Designing a Minibinder for a Carboxymuconolactone Decarboxylase-like Protein

The target is a carboxymuconolactone decarboxylase-like domain-containing protein from Bacillaceae.

Target sequence: MYDERTQKTLDRIKEYYGGVPDTYIAMADAGVVSRVWSLSAPTFFTNAATDEDKRICAAVVGKAVGSERLIEAHYMILKRMGWSREELEGLVNENYPERMNEKQILYAKLAKSLATNPMQVDREIVKEVKNAASKNEVAEIVSLIAFVRYTSTFIGFYGQTENEEWIKHLQEQK

Starting binder: MSKEYAKMSPEFLLDYFLFFLLNMQAADDDDADVIEAIALYKKAKAAYENPKTSESEKQKAFKKFEALVDKVKNR

Predicted structure:
């Protein structure tokens, strides 16, 4: 049985998805779902870094941690920004499509390096990123990468099977 | 709103920004701007789902929603 704040958060998740994904149930069991849910908005919708740059990073994190679910979830947003499947495949396999500018390529490289092992991050990439963007923009990108890794840990541990309705919702245009 | 949304349809943007609003609501149930934005979402969503709604009416409903979402994002 969940406390009132947790139950309200699960109800909002249910309103959005039509049910509650298993990873959010696990976060509820850990007592953190309301804070994780409320953190999602400022992580993805901040103003210094663009939504596109964040989705580029998120898809790359998905590849680095080996989660097709994460790659597809973020592709559904990138697709609406005009990305083709071929461009996505290029991005996550380090064959960067022509549409990406130099800063976006640095962000993809940073996302891969941090997601693989944050304590082994490529220090040359860190230097280049800091030279290419404001302190606030860089912090937003790092926060986004960390958040996607946070959620990926739940996906990895629980190995959760999502019912067909969740996968369909993530893949459909509305 | 920024040019990065230019290729996204209004119907998609409605649901895209609903995610943001529901996250904000989890932080503060009593946020009046968020409550109003969710109400505007419902009106715009209904307008797009009704085949008799004119394109002008749909665009007006979406623009109201979009303006308030932008306000909430930039507070």
């Amino acid at each position: 049985m969940y406390d009132e704040r947790t139950q309200k958060t699960l109800d909002r998740i249910k309103e959005y998805y039509g049910g509650v994904p298993d990873t959010y149930i696990a976060m509820a069991d850990a007592g953190v779902v309301s804070r994780v849910w409320s953190l999602s908005a400022p992580t993805f919708f901040t103003n210094a870094a663009t939504d596109e740059d964040k989705r580029i990073c998120a898809a790359v994190v998905g590849k680095a941690v080996g989660s097709e679910r994460l790659i597809e979830a973020h592709y559904m947003i990138l697709k609406r920004m005009g990305w083709s499947r071929e461009e996505l495949e290029g991005l996550v396999n380090e064959n960067y499509p022509e549409r990406m500018n130099e800063k976006q390529i640095l962000y993809a490289k940073l996302a891969k390096s941090l997601a693989t092992n944050p304590m082994q991050v490529d220090r040359e990439i860190v230097k280049e990123v800091k030279n290419a963007a404001s302190k606030n923009e860089v912090a937003e990108i790092v926060s986004l990468i960390a958040f996607v890794r946070y959620t990926s840990t739940f996906i990895g541990f629980y190995g959760q099977t999502e019912n067909e309705e969740w996968i369909k919702h993530l893949q459909e245009q509305k | 709103m920024s040019k990065e949304y230019a290729k996204m349809s209004p119907e998609f943007l409605l649901d895209y920004f609903l995610f943001f609003l529901l996250n904000m609501q989890a932080a503060d149930d009593d946020d009046a701007d968020v409550i109003e934005a969710i109400a505007l979402y419902k009106k715009a969503k209904a307008a797009y789902e009704n085949p008799k709604t004119s394109e002008s009416e749909k665009q007006k409903a979406f623009k109201k929603f979009e303006a308030l979402v932008d306000k909430v994002k930039n507070r």

All structures and binding outcomes here are computed, and none has been tested experimentally.

1. Q: Binder Phe19 packs against target Tyr16, Trp37, Ser40 and Phe45, while binder Ala26 grazes target Trp37 and Ser38. Do F19A and A26W leave predicted affinity intact? A: No, it drops, and no reliable pose emerges. Lost packing at 19 or crowding at 26 could be responsible.

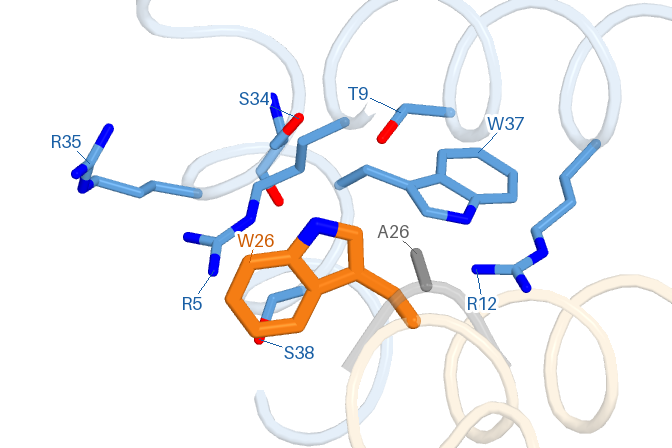
A26W near target Arg5, Trp37 and Ser38, with the old side chain gray, the new one orange and target residues blue. These views use one predicted model apiece and draw its polar contacts as dashes; the text counts only contacts that most of the models share.

2. Q: Binder Tyr16 contacts target Phe45 and Ile77 and hydrogen-bonds to Asp51. Binder Asn23 contacts target Trp37 and bonds to Ala41's backbone. Do Y16I and N23M improve predicted binding, or are they a liability? A: They are a liability, leaving the pose uncertain. Isoleucine cannot replace the hydroxyl's bond and methionine may be too long, but their effects are inseparable here.

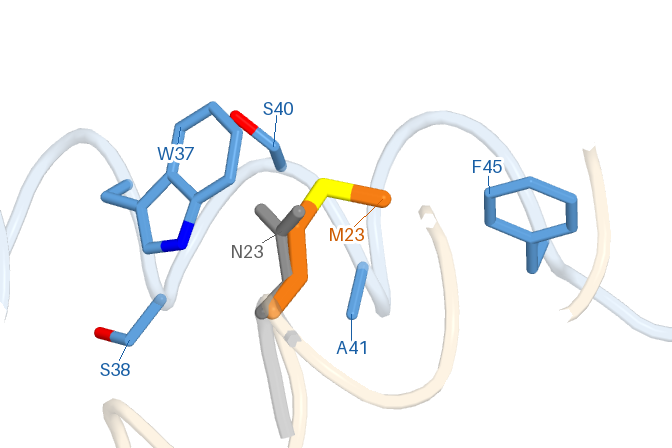
N23M beside target Trp37, Ser40 and Ala41.

3. Q: Binder Phe17 rests on target Phe45. Is F17W likely to strengthen binding? A: No, it is predicted to be neutral, and is not kept. Tryptophan also rests on Phe45, apparently doing the same job.

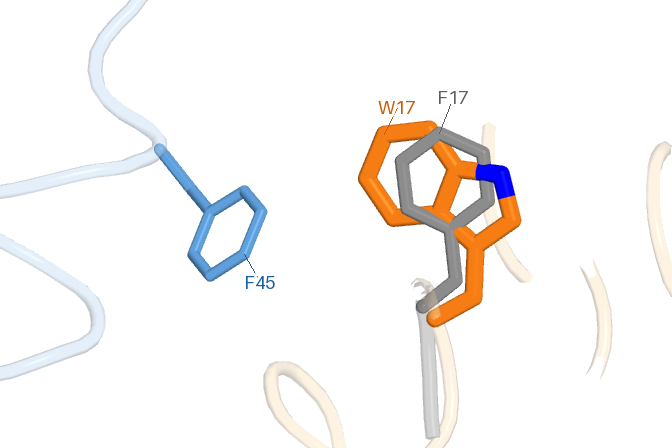
F17W beside target Phe45.

4. Q: Binder Glu4, in a loop, contacts target Thr50 and Asp51 and bonds to Asp51's backbone, despite their like charges. How does E4H change predicted affinity? A: It falls, with no dependable pose. The backbone bond may matter more than the repulsion.

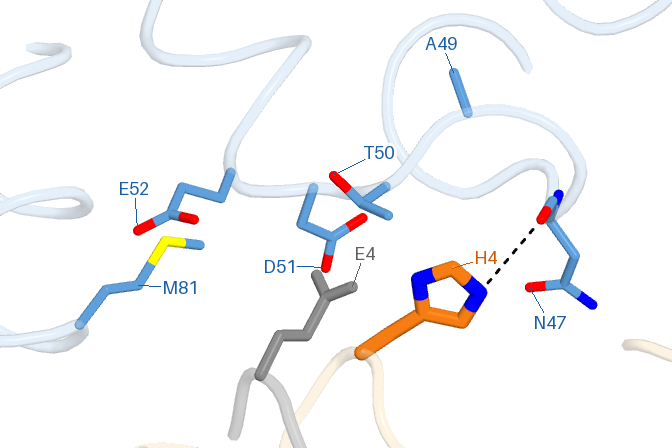
E4H near target Thr50, Asp51 and Glu52.

5. Q: Does E4K, which reverses the charge of that same binder glutamate beside target Asp51, leave predicted affinity intact? A: No, it drops, and the placement is again unresolved. Opposite charges alone seem insufficient, perhaps because lysine cannot accept a hydrogen bond from the backbone.

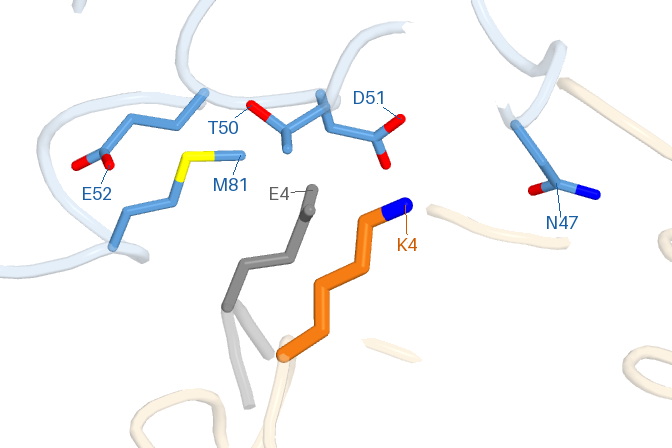
E4K near target Thr50, Asp51 and Glu52.

6. Q: Binder Met8 packs against target Arg80 and Met81, and binder Asp15 makes a backbone hydrogen bond to target Tyr16. Do M8S and D15Y help or hurt predicted binding? A: They hurt it badly, and no convincing complex forms. Serine may give up useful nonpolar contact, or tyrosine may not fit.

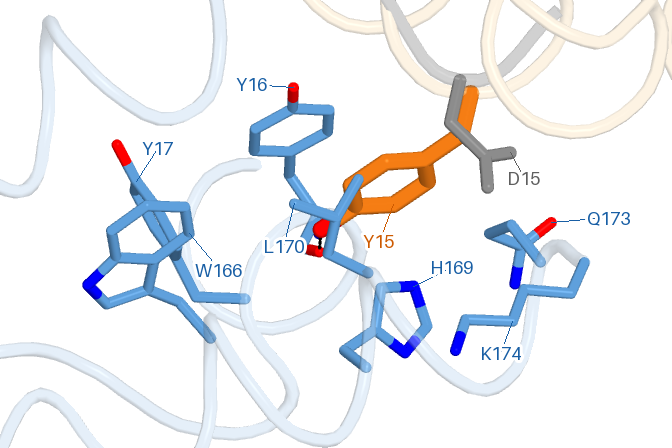
D15Y near target Tyr16, Tyr17 and Gln173.

7. Q: Binder Gln25 hydrogen-bonds to target Arg12, and binder Asp29 forms salt bridges with target Lys8 and Arg12. Are Q25L and D29H likely to strengthen binding? A: No, the prediction is about unchanged, and neither is kept. Leucine still packs on Arg12, while histidine scarcely reaches either basic residue. The lost polar links seem dispensable, perhaps because water competes for them.

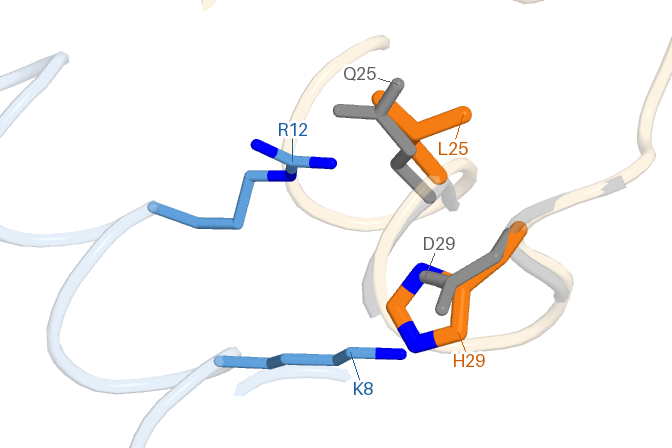
Q25L and D29H beside target Lys8 and Arg12.

8. Q: Binder Phe12 lies against target Ile77 and Arg80, and binder Gln25 against target Arg12. What do F12S and Q25W do to predicted affinity? A: It falls, without a trustworthy pose. Since position 25 tolerates leucine, losing Phe12's ring is a plausible cause, though tryptophan's bulk may contribute.

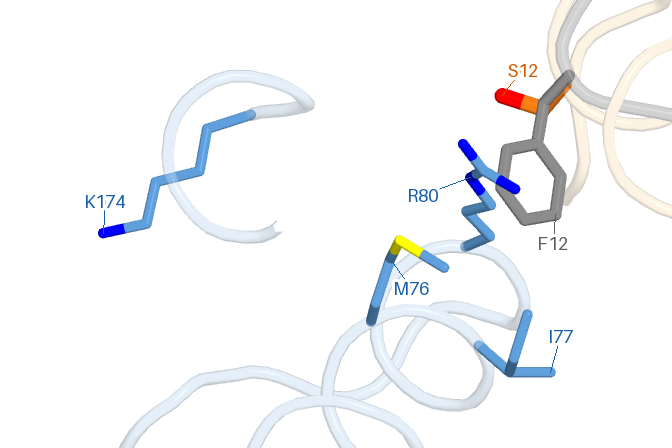
F12S near target Ile77 and Arg80.

9. Q: Binder Phe19 sits among target Tyr16, Trp37, Ser40 and Phe45, while binder Met24 only brushes target Ala41. Do F19E and M24L leave predicted affinity intact? A: It actually increases, making this the running best. Glu19 keeps contact with target Tyr16 and hydrogen-bonds to Tyr17, and Leu24 settles onto target Ala41. Either the new bond or the closer packing could explain the gain.

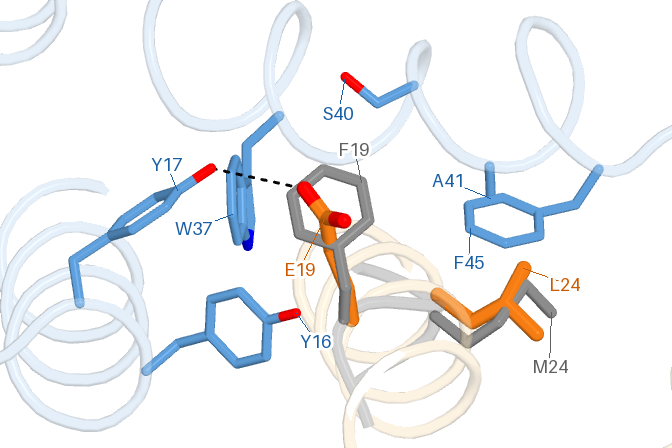
F19E and M24L with target Tyr16, Tyr17 and Ala41.

10. Q: Binder Phe20 packs against target Ala41 and Phe45, and binder Ala27 barely reaches target Arg5 and Ser38. Are F20G and A27E a predicted improvement or a liability? A: An improvement, and both join the running best. Gly20 makes little contact, while Glu27 hydrogen-bonds to target Ser38. Binder Tyr16 trades target Phe45 for Phe44 and gains a bond to Arg55. Removing the ring may let the helix reseat, though Glu27 could equally deserve the credit.

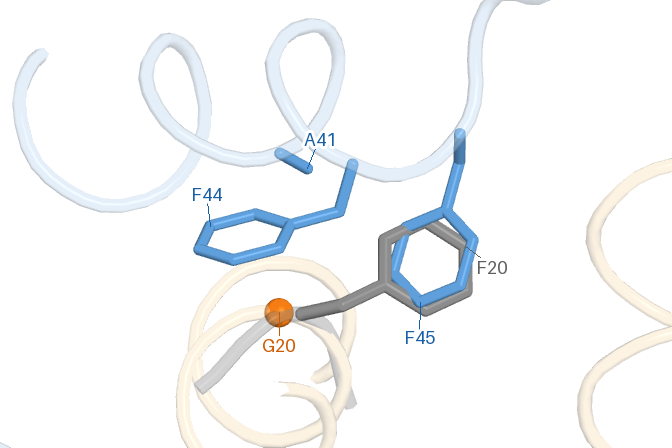
F20G near target Ala41, Phe44 and Phe45.

11. Q: Binder Tyr5 hydrogen-bonds to target Asp51, and binder Gly20 skims target Ala41, Phe44 and Phe45. Are Y5R and G20V likely to strengthen binding? A: No, they are predicted to weaken it greatly, and the pose becomes unreliable. Arginine may not reproduce tyrosine's fit, or branched valine may obstruct the helix's present seating.

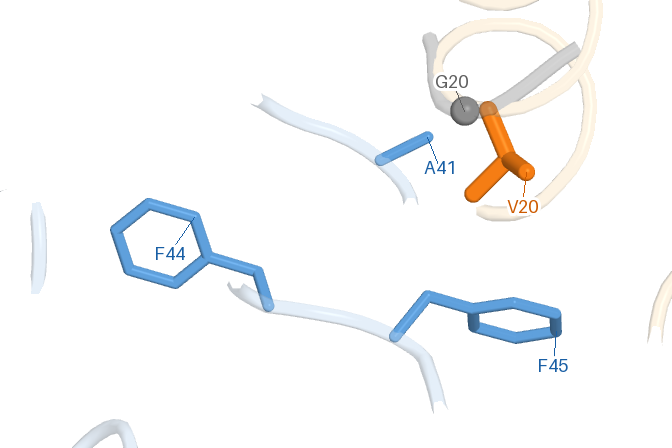
G20V near target Ala41, Phe44 and Phe45.

12. Q: Binder Glu4 now bonds to the backbone of target Asp51 and Glu52. Binder Glu19 contacts target Tyr16 and Phe44 and bonds to Tyr17. How do E4N and E19Y change predicted affinity? A: It falls sharply, with no settled pose. Shorter, neutral asparagine may miss the backbone bonds, and tyrosine may add a problem of its own.

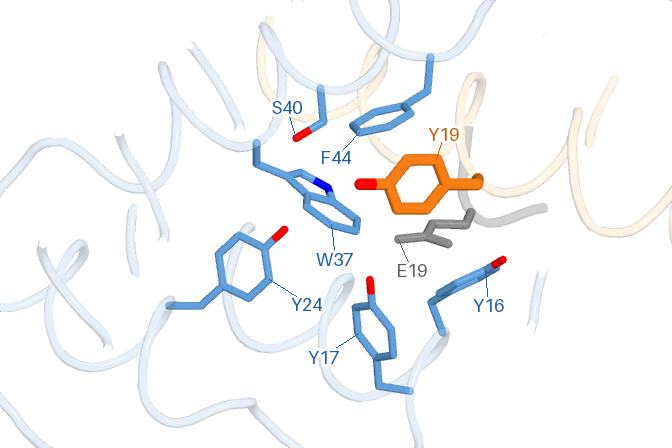
E19Y among target Tyr16, Tyr17, Trp37 and Phe44.

13. Q: Binder Gly20 lightly touches target Ala41, Phe44 and Phe45, and binder Val72, on the third helix, packs against Phe45. Do G20A and V72F leave predicted affinity intact? A: No, it drops steeply. Ala20 reaches target Phe45, but Phe72 finds no steady contact, and binder Glu19 and Leu21 lose target Phe44 and Phe45, respectively. Added bulk probably disturbs this aromatic patch.

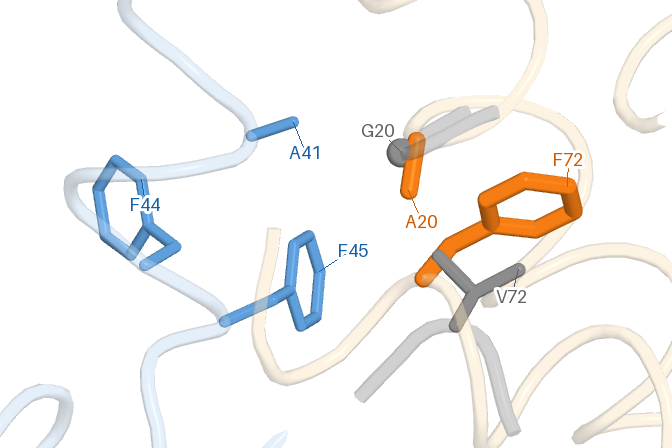
G20A and V72F around target Phe44 and Phe45.

14. Q: Binder Asn23 contacts target Trp37, Ser40 and Ala41 and bonds to Trp37's backbone. Does N23A improve predicted binding, or is it a liability? A: It improves binding in the model and enters the running best. Ala23 still touches target Trp37 and Ala41, while binder Leu22 and Ala26 gain packing on Trp37. A small, helix-favoring residue probably allows a closer fit, outweighing the lost bond.

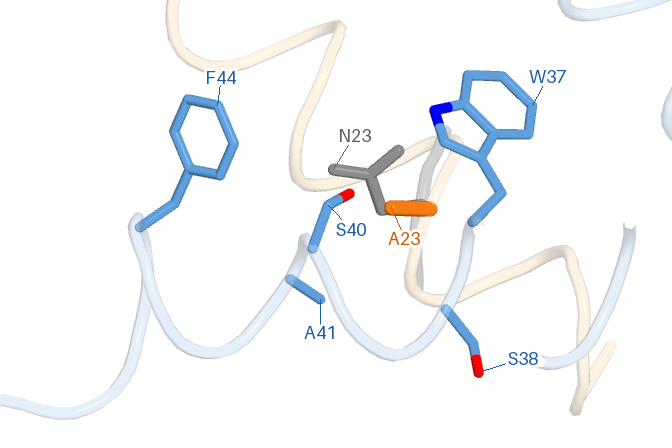
N23A beside target Trp37, Ser40 and Ala41.

15. Q: Binder Ala26 nestles against target Ser34, Trp37 and Ser38, with a backbone bond to Arg5. Is A26L likely to strengthen binding? A: No, a large loss is predicted. Leucine keeps that bond and packs against target Thr9, Arg12 and Trp37, but binder Glu27 loses its bonds to target Ser34 and Arg35, and binder Gln25 its bond to Arg12. The larger side chain seems to wedge the helix away.

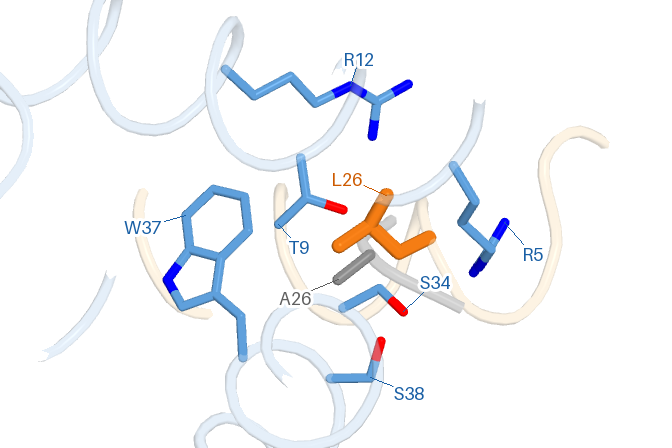
A26L among target Thr9, Arg12, Ser34 and Trp37.

16. Q: Binder Glu19 contacts target Tyr16 and Phe44 and bonds to Tyr17. How does E19F change predicted affinity? A: It holds steady, so Glu19 stays. The ring packs against target Tyr16, Tyr17, Trp37, Phe44 and Trp166, but the Tyr17 bond disappears, as do binder Glu27's bonds to target Ser34 and Arg35. These gains and losses may cancel.

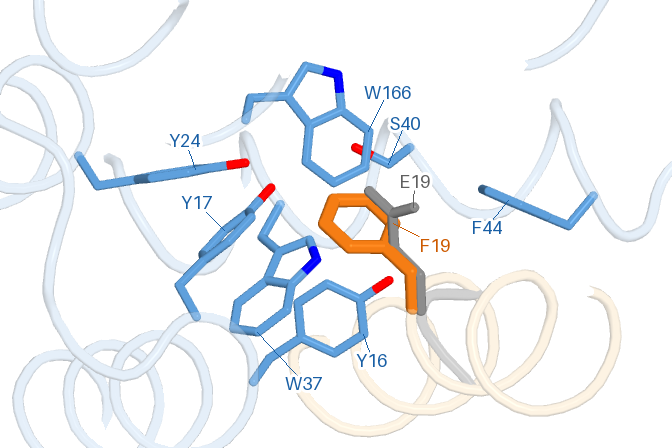
E19F among target Tyr16, Tyr17, Trp37, Phe44 and Trp166.

17. Q: Binder Glu4 bonds to the backbone of target Asp51 and Glu52, and binder Asp29 pairs with target Lys8 and Arg12. Do E4T and D29A leave predicted affinity intact? A: No, it drops heavily. Thr4 touches target Met81 instead, Ala29 barely meets target Arg12, and binder Asp15 and Glu19 lose contacts with target Tyr16. Given round 7, losing Glu4 is the likelier cause.

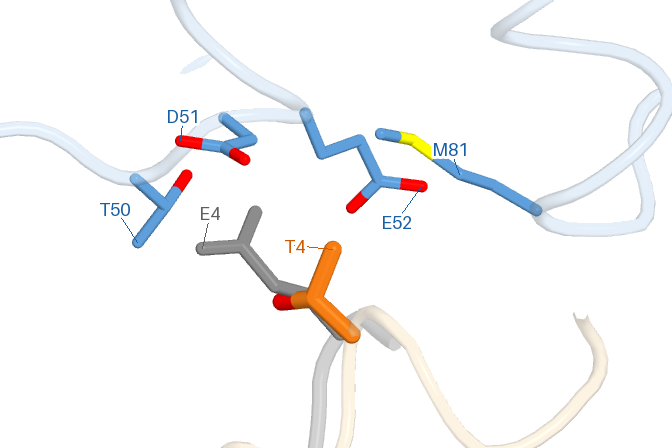
E4T near target Thr50, Asp51, Glu52 and Met81.

The best design comes from round 14 and carries F19E, F20G, N23A, M24L and A27E. Its modelled interface is confident, and its predicted binding is far better than the starting binder's.

Best binder: MSKEYAKMSPEFLLDYFLEGLLALQAEDDDDADVIEAIALYKKAKAAYENPKTSESEKQKAFKKFEALVDKVKNR

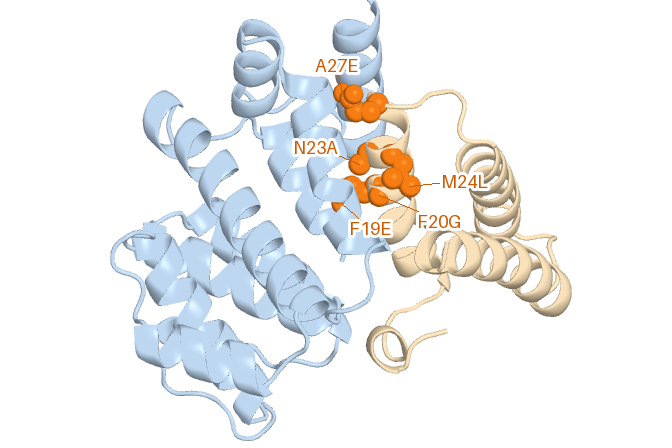
The whole final complex, with the target pale blue, the binder pale orange and the changed side chains as orange spheres.

What does this target want? The predictions favor a binder helix lying close along target Ser34 to Phe45, with alanine at binder positions 23 and 26. The best design also has Gly20 and Leu24 facing target Ala41 and Phe45, and Glu27 bonding to target Ser34 and Arg35, though none is tested alone. Position 19 accepts glutamate or phenylalanine, and position 17 phenylalanine or tryptophan.

Around target Asp51, the predictions favor Glu4, apparently for its backbone bonds, with support from the binder's Tyr5 and Tyr16. Binder Met8 and Phe12 supply nonpolar cover for target Ile77, Arg80 and Met81, and Val72 for Phe45, although the evidence for these supporting residues comes from paired mutations. The side-chain polar links at 25 and 29 look less important. The predictions argue against replacing Glu4 merely to relieve like charges, enlarging position 26, or adding bulk at 20 and 72 together.